# Editing a minibinder against the urease accessory protein UreD

The surface that this binder covers on UreD, a urease accessory protein from Actinospica, consists of two exposed β-strand edges, their neighbouring loops and a helix. Strand edges offer backbone hydrogen bonds, while the side chains around them present a mixture of nonpolar and charged groups.

The target sequence, which may be one domain of the protein: MKARARIVARAQPDGTTRLVTLAGETPLLLRRAPHPDGLDTARVHLLGGASGPIGGDDLAYRVDIGPGARVQVRSVAASLALPGPGGAQSTLACDVQVAAGGSLDWRPEPLIAVRGANHSAHAALELAEGAELFWRQDVVLGREEEESGSLCSRLRIRLAGRVVFDHEFALGPRYPGSLGPAGSAGYRRLTLTAELAADQSRPAVRLALTGAGLPELAHAFIP

The starting minibinder, 65 residues long: MIEFDIEKDITEIVRVKNADGEEYDITVEIEYDPDDNTLTIDFIAESGYTLSTTTLKGIKIKIKN

Predicted structure:
Amino acid sequence: MKARARIVARAQPDGTTRLVTLAGETPLLLRRAPHPDGLDTARVHLLGGASGPIGGDDLAYRVDIGPGARVQVRSVAASLALPGPGGAQSTLACDVQVAAGGSLDWRPEPLIAVRGANHSAHAALELAEGAELFWRQDVVLGREEEESGSLCSRLRIRLAGRVVFDHEFALGPRYPGSLGPAGSAGYRRLTLTAELAADQSRPAVRLALTGAGLPELAHAFIP
Amino acid sequence: MIEFDIEKDITEIVRVKNADGEEYDITVEIEYDPDDNTLTIDFIAESGYTLSTTTLKGIKIKIKN
Repeated sequence: MKARARIVARAQPDGTTRLVTLAGETPLLLRRAPHPDGLDTARVHLLGGASGPIGGDDLAYRVDIGPGARVQVRSVAASLALPGPGGAQSTLACDVQVAAGGSLDWRPEPLIAVRGANHSAHAALELAEGAELFWRQDVVLGREEEESGSLCSRLRIRLAGRVVFDHEFALGPRYPGSLGPAGSAGYRRLTLTAELAADQSRPAVRLALTGAGLPELAHAFIP
Repeated sequence: MIEFDIEKDITEIVRVKNADGEEYDITVEIEYDPDDNTLTIDFIAESGYTLSTTTLKGIKIKIKN
């Protein structure tokens, strides 16, 4: 299935953020939600992730945050990357622009790489000087007691035209070295967070590995 | 190789080389939370340099004992 979704936000003179575009296509559905702590920030929920992406899907988000506009993105449930016919790959692209003084806080619920899944994620973030960013990618390797599916992911962040972060990883059965000598990544959940404050010239990047034990990371393919 | 003791948070500075042959420092902060079984690694590149797959793959961490 091919689907495109778009978020365009602009700051208003009264200090609020207007979502001038909030356009989804099944299965990429979008809804504005109330923000609990403020009127200057628009909150968007990503919907429809509980049964996908499915192998063969071609999915993309486009996000444009105007000068001084503030957007928080959340989802309502974890997503399941599911296998498709013939092991076809599903793809999800996120193309983001954040203008000067703009802010994006992107924290969807985890993506679960289900057994047999073949998923590719790609995010390209273009930030102007003075933009703010919080970006979280949260991945669970298989359901409980389930062999993980295969996932590859790339995140590239440009600040004022200069690349400041460009990282990719690949995990699962299609990437044999990714599982280490014991046939396991050594963790069940990987969370990658990139954060850029308005007065910073480089992101702070955090990798959190949660799960099964304390393996030596020398046998795991960590970024 | 960074050797990490799960009972003590550490900060290490690792010198890396990017695809263009440039050398720079990455500050690596490591902690472990036994309550949720989570190893956390923070990476901060020297100003003006990129955190990339090439330079991050060069960082090896070993859990002590």

All structures and outcomes here are computed, so each verdict reflects a predicted interface and not a measured affinity.

In the starting model, the binder's fourth strand pairs with the target from V205 to G211, and binder residues L51 and T53 pair with target V164 and D166. Each variant is made from the best design so far, called the parent sequence, and compared with it. Residues belong to the binder unless identified as the target's.

## Variant 1: I61Y

I61, in the fifth strand, only grazes target E216 and A218. With tyrosine here, the variant greatly underperforms in silico, and the edit is dropped. Y61 rests against target F221, but a new contact need not improve an interface. The larger, more polar side chain may fit poorly beside the target helix.

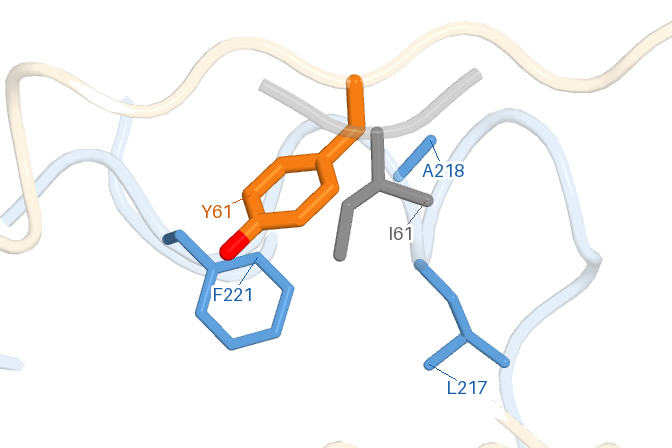
I61Y, with the old side chain in gray, the new one in orange and target L217, A218 and F221 in blue. The close-ups each come from a single predicted structure, whose polar contacts are dashed; the text follows the consensus of the predictions, so the two can differ.

## Variant 2: E7K and S52D

Both edits lie in loops: E7 has no persistent target contact, and S52 brushes target D166. The pair outperforms the parent sequence in silico and is carried forward.

K7 also lacks a lasting contact, while D52 packs against target D166. F43 gains packing with target V205, and T50 and T53 lose theirs with target V164 and E168, respectively. Neighbouring aspartates would normally repel, so the benefit may come from a subtle reseating of the binder. Neither edit can be credited alone.

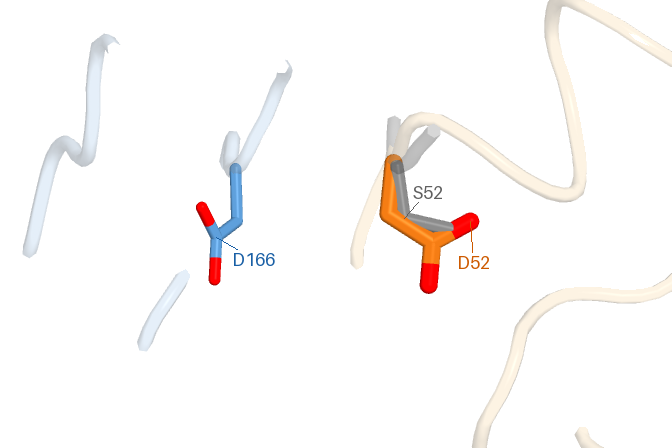
S52D beside target D166.

## Variant 3: F43L

F43, in the fourth strand, meets target V205 through both backbone hydrogen bonding and packing. Leucine performs about equally in silico, and the parent sequence stays. L43 preserves both interactions, and I63 gains contact with target A218. An aromatic ring appears dispensable when another sizeable hydrophobic group takes its place.

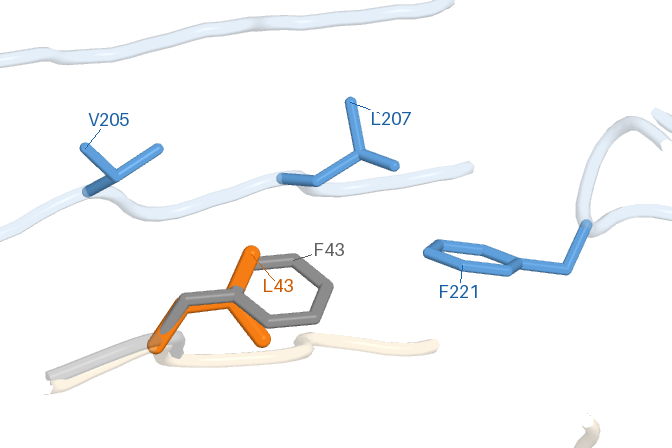
F43L with target V205, L207 and F221.

## Variant 4: F43H

Histidine now replaces the phenylalanine that lies against target V205. The variant underperforms in silico by a wide margin and yields no reliable binding pose. A likely reason is that the polar imidazole ring is poorly suited to nonpolar surroundings that accept leucine.

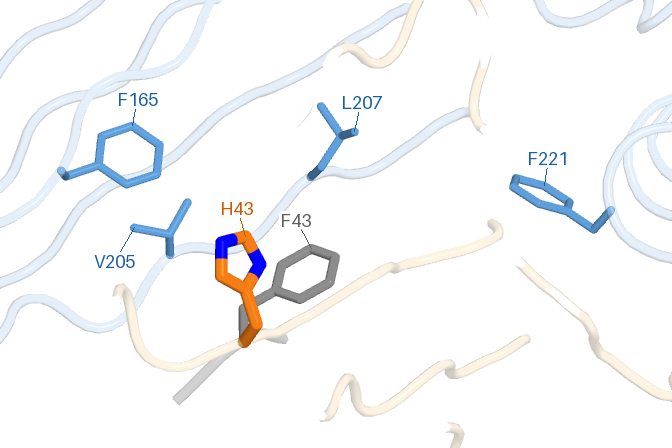
F43H with target F165, V205, L207 and F221.

## Variant 5: A45Y and L51R

The backbone of A45, in the fourth strand, hydrogen-bonds to target R202. Loop residue L51 pairs with the backbone of target V164 and D166 and nestles against target F165 and V205. Together the edits underperform severely in silico, leaving the binder's placement uncertain. Arginine may bury a charge between the target strands, although tyrosine's bulk could also be responsible.

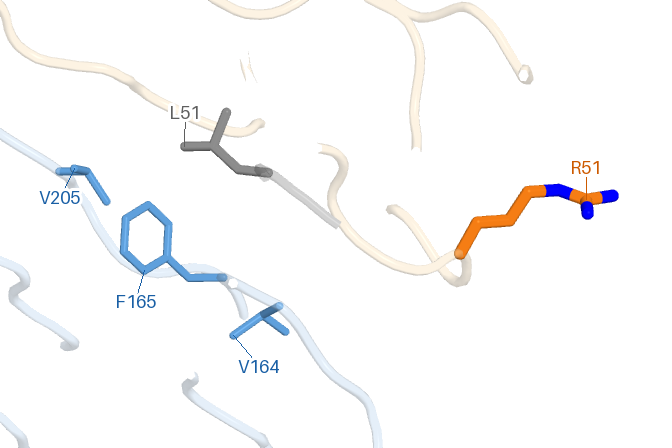
L51R, laid onto the earlier design's pose, with target V164, F165 and V205.

## Variant 6: Y32R and E46K

Y32, in the third strand, lightly contacts target L214, and loop residue E46 just reaches target R202. In silico, this variant greatly underperforms the parent sequence. No dependable pose emerges. Arginine may be a poor partner for the target's leucine, and lysine may repel target R202, but the two effects cannot be separated.

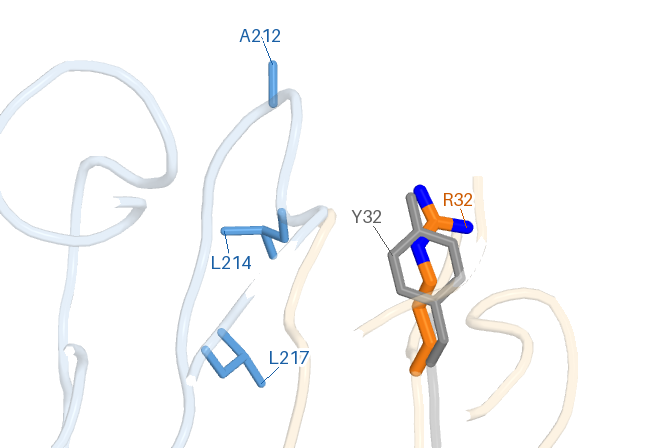
Y32R with target A212, L214 and L217.

## Variant 7: I6Y

I6 reaches from a loop to pack against target L214. Changing it to tyrosine makes the design underperform heavily in silico. Y6 only skims that leucine, N37 loses its hydrogen bond to the backbone of target A212, and F43 loses its packing with target V205, although T50 regains target V164. The large ring probably fits badly enough to disturb distant contacts.

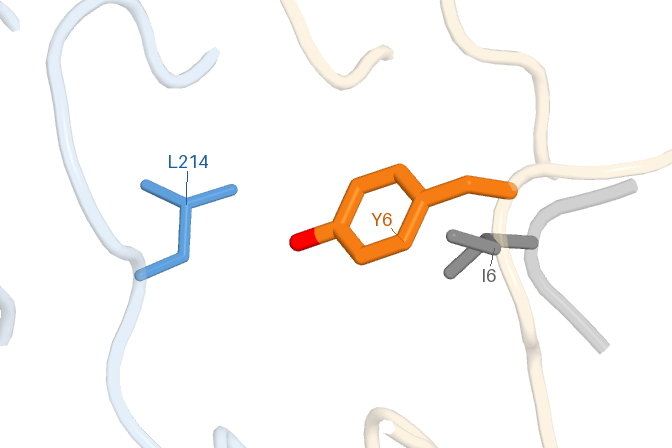
I6Y beside target L214.

## Variant 8: T50D and I63R

Loop residue T50 lies against target V163 and hydrogen-bonds to its backbone, while I63, in the fifth strand, contacts target L217. The combination underperforms by a large margin in silico, and the binder cannot be placed with confidence. Each edit brings a charge to a hydrophobic partner, so either could account for the loss.

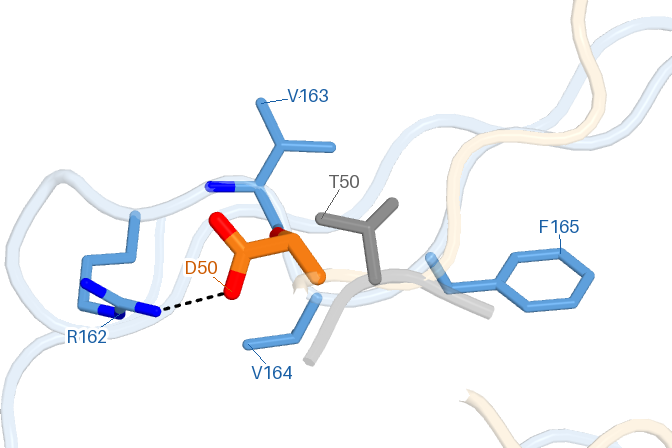
T50D with target R162, V163, V164 and F165.

## Variant 9: F43Y

This edit adds a hydroxyl to the ring that packs against target V205. The result strongly underperforms in silico, with no trustworthy pose. The hydroxyl may lack room or a hydrogen-bond partner, consistent with a site that accepts leucine but disfavors histidine.

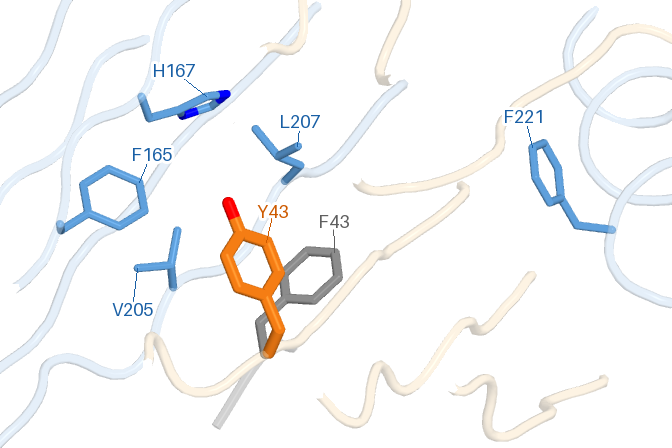
F43Y with target F165, H167, V205, L207 and F221.

## Variant 10: T38W

T38, in the fourth strand, forms a hydrogen bond with target T210. Tryptophan here underperforms sharply in silico. W38 still touches that threonine, but the hydrogen bond disappears, and N37 loses both its packing with target G211 and its bond to target A212. The bulky indole seems to unsettle this end of the paired strands.

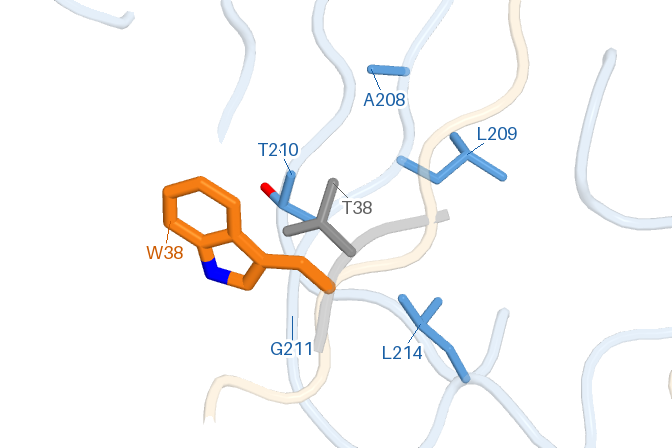
T38W with target A208, L209, T210, G211 and L214.

## Variant 11: D42E and L56I

D42, in the fourth strand, forms a salt bridge with target R206, and L56, in the binder's helix, leans on target H167. In silico the variant underperforms badly, and its pose is unresolved. Both edits preserve chemical character, which points to geometry: glutamate's extra length could misalign the salt bridge, or β-branched isoleucine could strain the helix.

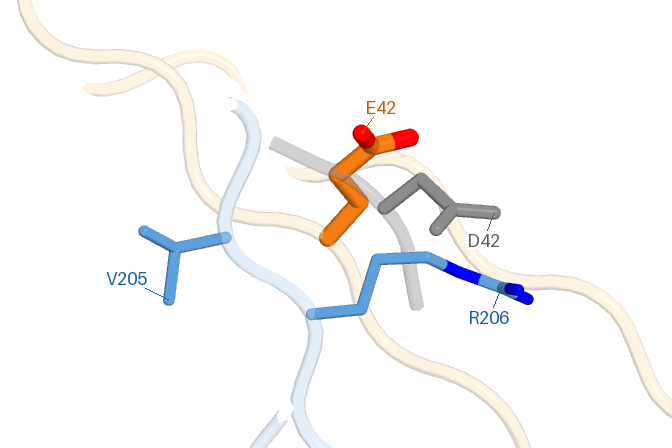
D42E with target V205 and R206.

## Variant 12: K57W

Helix residue K57 makes only glancing contact with target I222 and P223. The tryptophan variant greatly underperforms in silico. W57 merely brushes target E168 and F221, while T50 gains packing with target V164 and F43 loses it with target V205. The edit may trade a well-solvated charge for a large ring with no pocket to occupy.

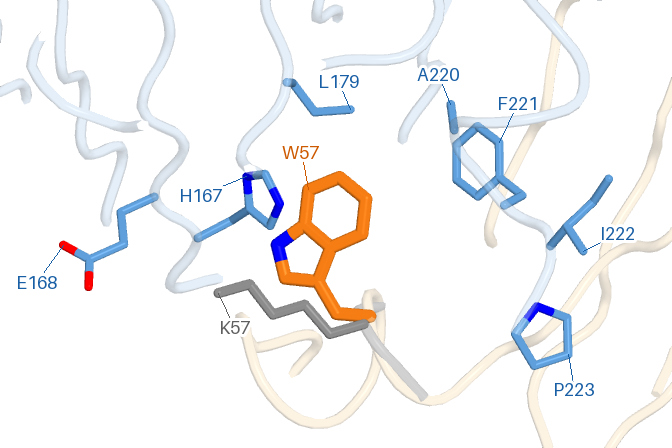
K57W with nearby target residues, including H167, E168, F221, I222 and P223.

## Variant 13: I6P

Proline replaces the loop isoleucine that contacts target L214. This variant outperforms in silico and becomes the parent sequence, retaining E7K and S52D.

P6 keeps the leucine contact, N37 shifts its packing from target G211 to G213, and I63 gains target A218. Unlike tyrosine, proline is compact and restricts the backbone, so it may steady the loop while still offering a nonpolar surface.

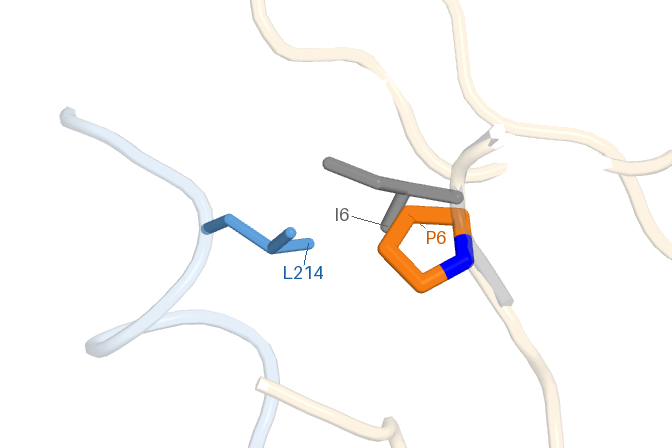
I6P beside target L214.

## Variant 14: L56D

Aspartate replaces the helix leucine that rests on target H167. The design underperforms the new parent sequence by a wide margin in silico. D56 holds no lasting target contact, and the binder shifts. N37 gains contacts with target G211, but Y32 loses its packing with target L217, as does L51 with target V205. Leucine probably helps seat the binder in a way that a short, charged side chain cannot.

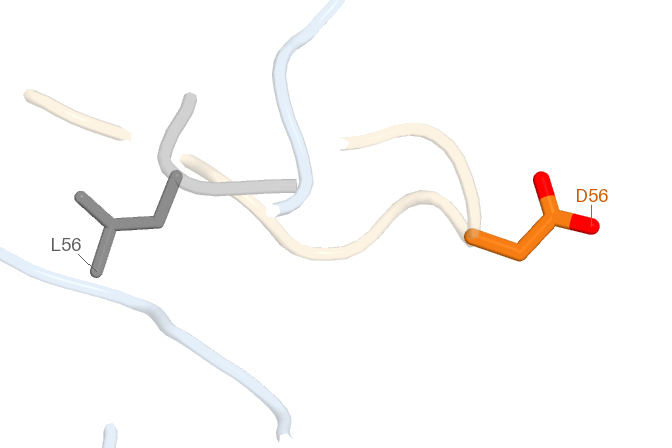
L56D, with the old binder laid onto the new pose and no target residue close enough to be drawn.

## Variant 15: F43R

Arginine takes the place of F43, the strand partner of target V205. It underperforms drastically in silico, giving no credible pose. As with histidine and tyrosine, the likely cost is placing a polar group, here a full charge, among hydrophobic side chains.

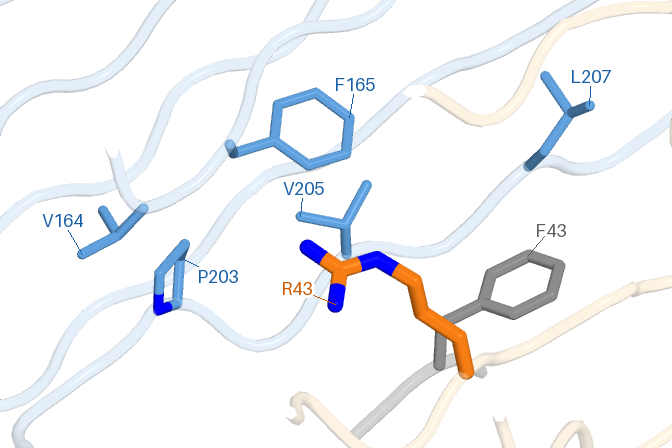
F43R with target V164, F165, P203, V205 and L207.

## Variant 16: A45P

A45 ends the fourth strand, where its backbone hydrogen-bonds to target R202. With proline, the variant outperforms the parent sequence in silico, and the edit is kept.

P45 exchanges that bond for packing against target R202 and P203, and S47 also comes to rest against the arginine. Proline often disrupts the middle of a strand, but at the end it may shape the turn into the following loop.

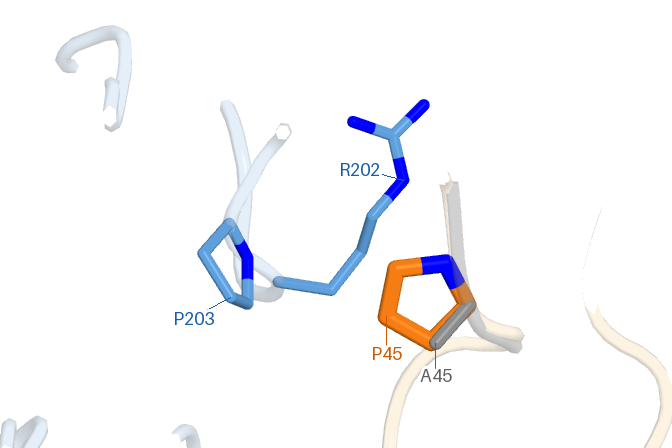
A45P with target R202 and P203.

## Variant 17: L51G

Glycine removes the L51 side chain, which bridges target F165 and V205 while its backbone pairs with target V164 and D166. The variant underperforms severely in silico, and no convincing pose remains. Glycine could in principle make the same backbone bonds, so the loss probably reflects missing hydrophobic packing, added flexibility or both.

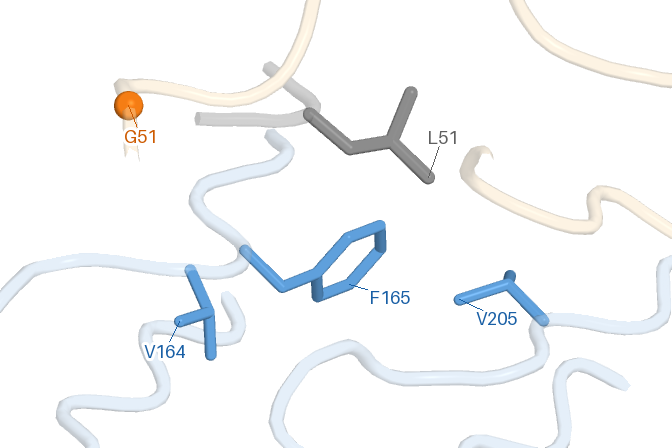
L51G, laid onto the earlier design's pose, with target V164, F165 and V205.

## The final design

Variant 16 is the best overall, carrying I6P, E7K, A45P and S52D. It far outperforms the starting design in silico, and its interface is predicted with confidence.

Its sequence: MIEFDPKKDITEIVRVKNADGEEYDITVEIEYDPDDNTLTIDFIPESGYTLDTTTLKGIKIKIKN

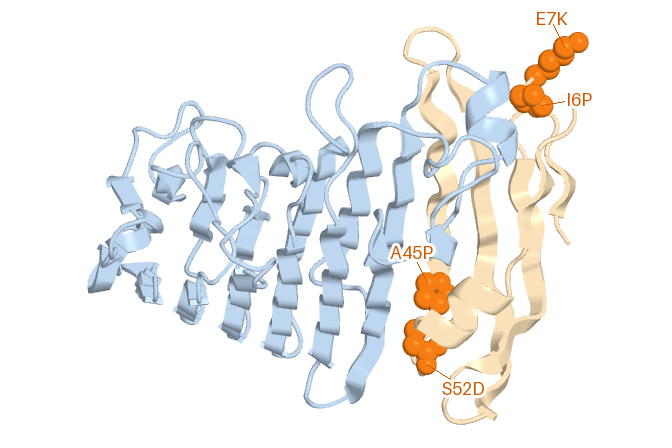
The final complex, with the target in pale blue, the binder in pale orange and side chains that differ from the start as orange spheres.

## What this target wants from a binder

The predictions favor pairing with both strand edges. N37, L39, I41 and F43 bond to the backbone of target G211, L209, L207 and V205, while L51 and T53 engage target V164 and D166. Between these edges, the models prefer hydrophobic side chains: phenylalanine or leucine at 43, and leucine at 51. Leucine is also favored at 56, against target H167.

Around this centre, P6, Y32 and I63 cover the target helix at L214, L217 and A218, and proline is favored at both 6 and 45. The best model keeps short polar partners: T38 for target T210, D42 for target R206, and T50 for the backbone of target V163. The evidence for positions 32, 42, 50 and 63 is less direct, because they change only in paired edits, as do the retained K7 and D52.

The predictions argue against polar or charged groups at 43, glycine at 51, aspartate at 56, and bulky aromatic rings at 6, 38, 57 and 61.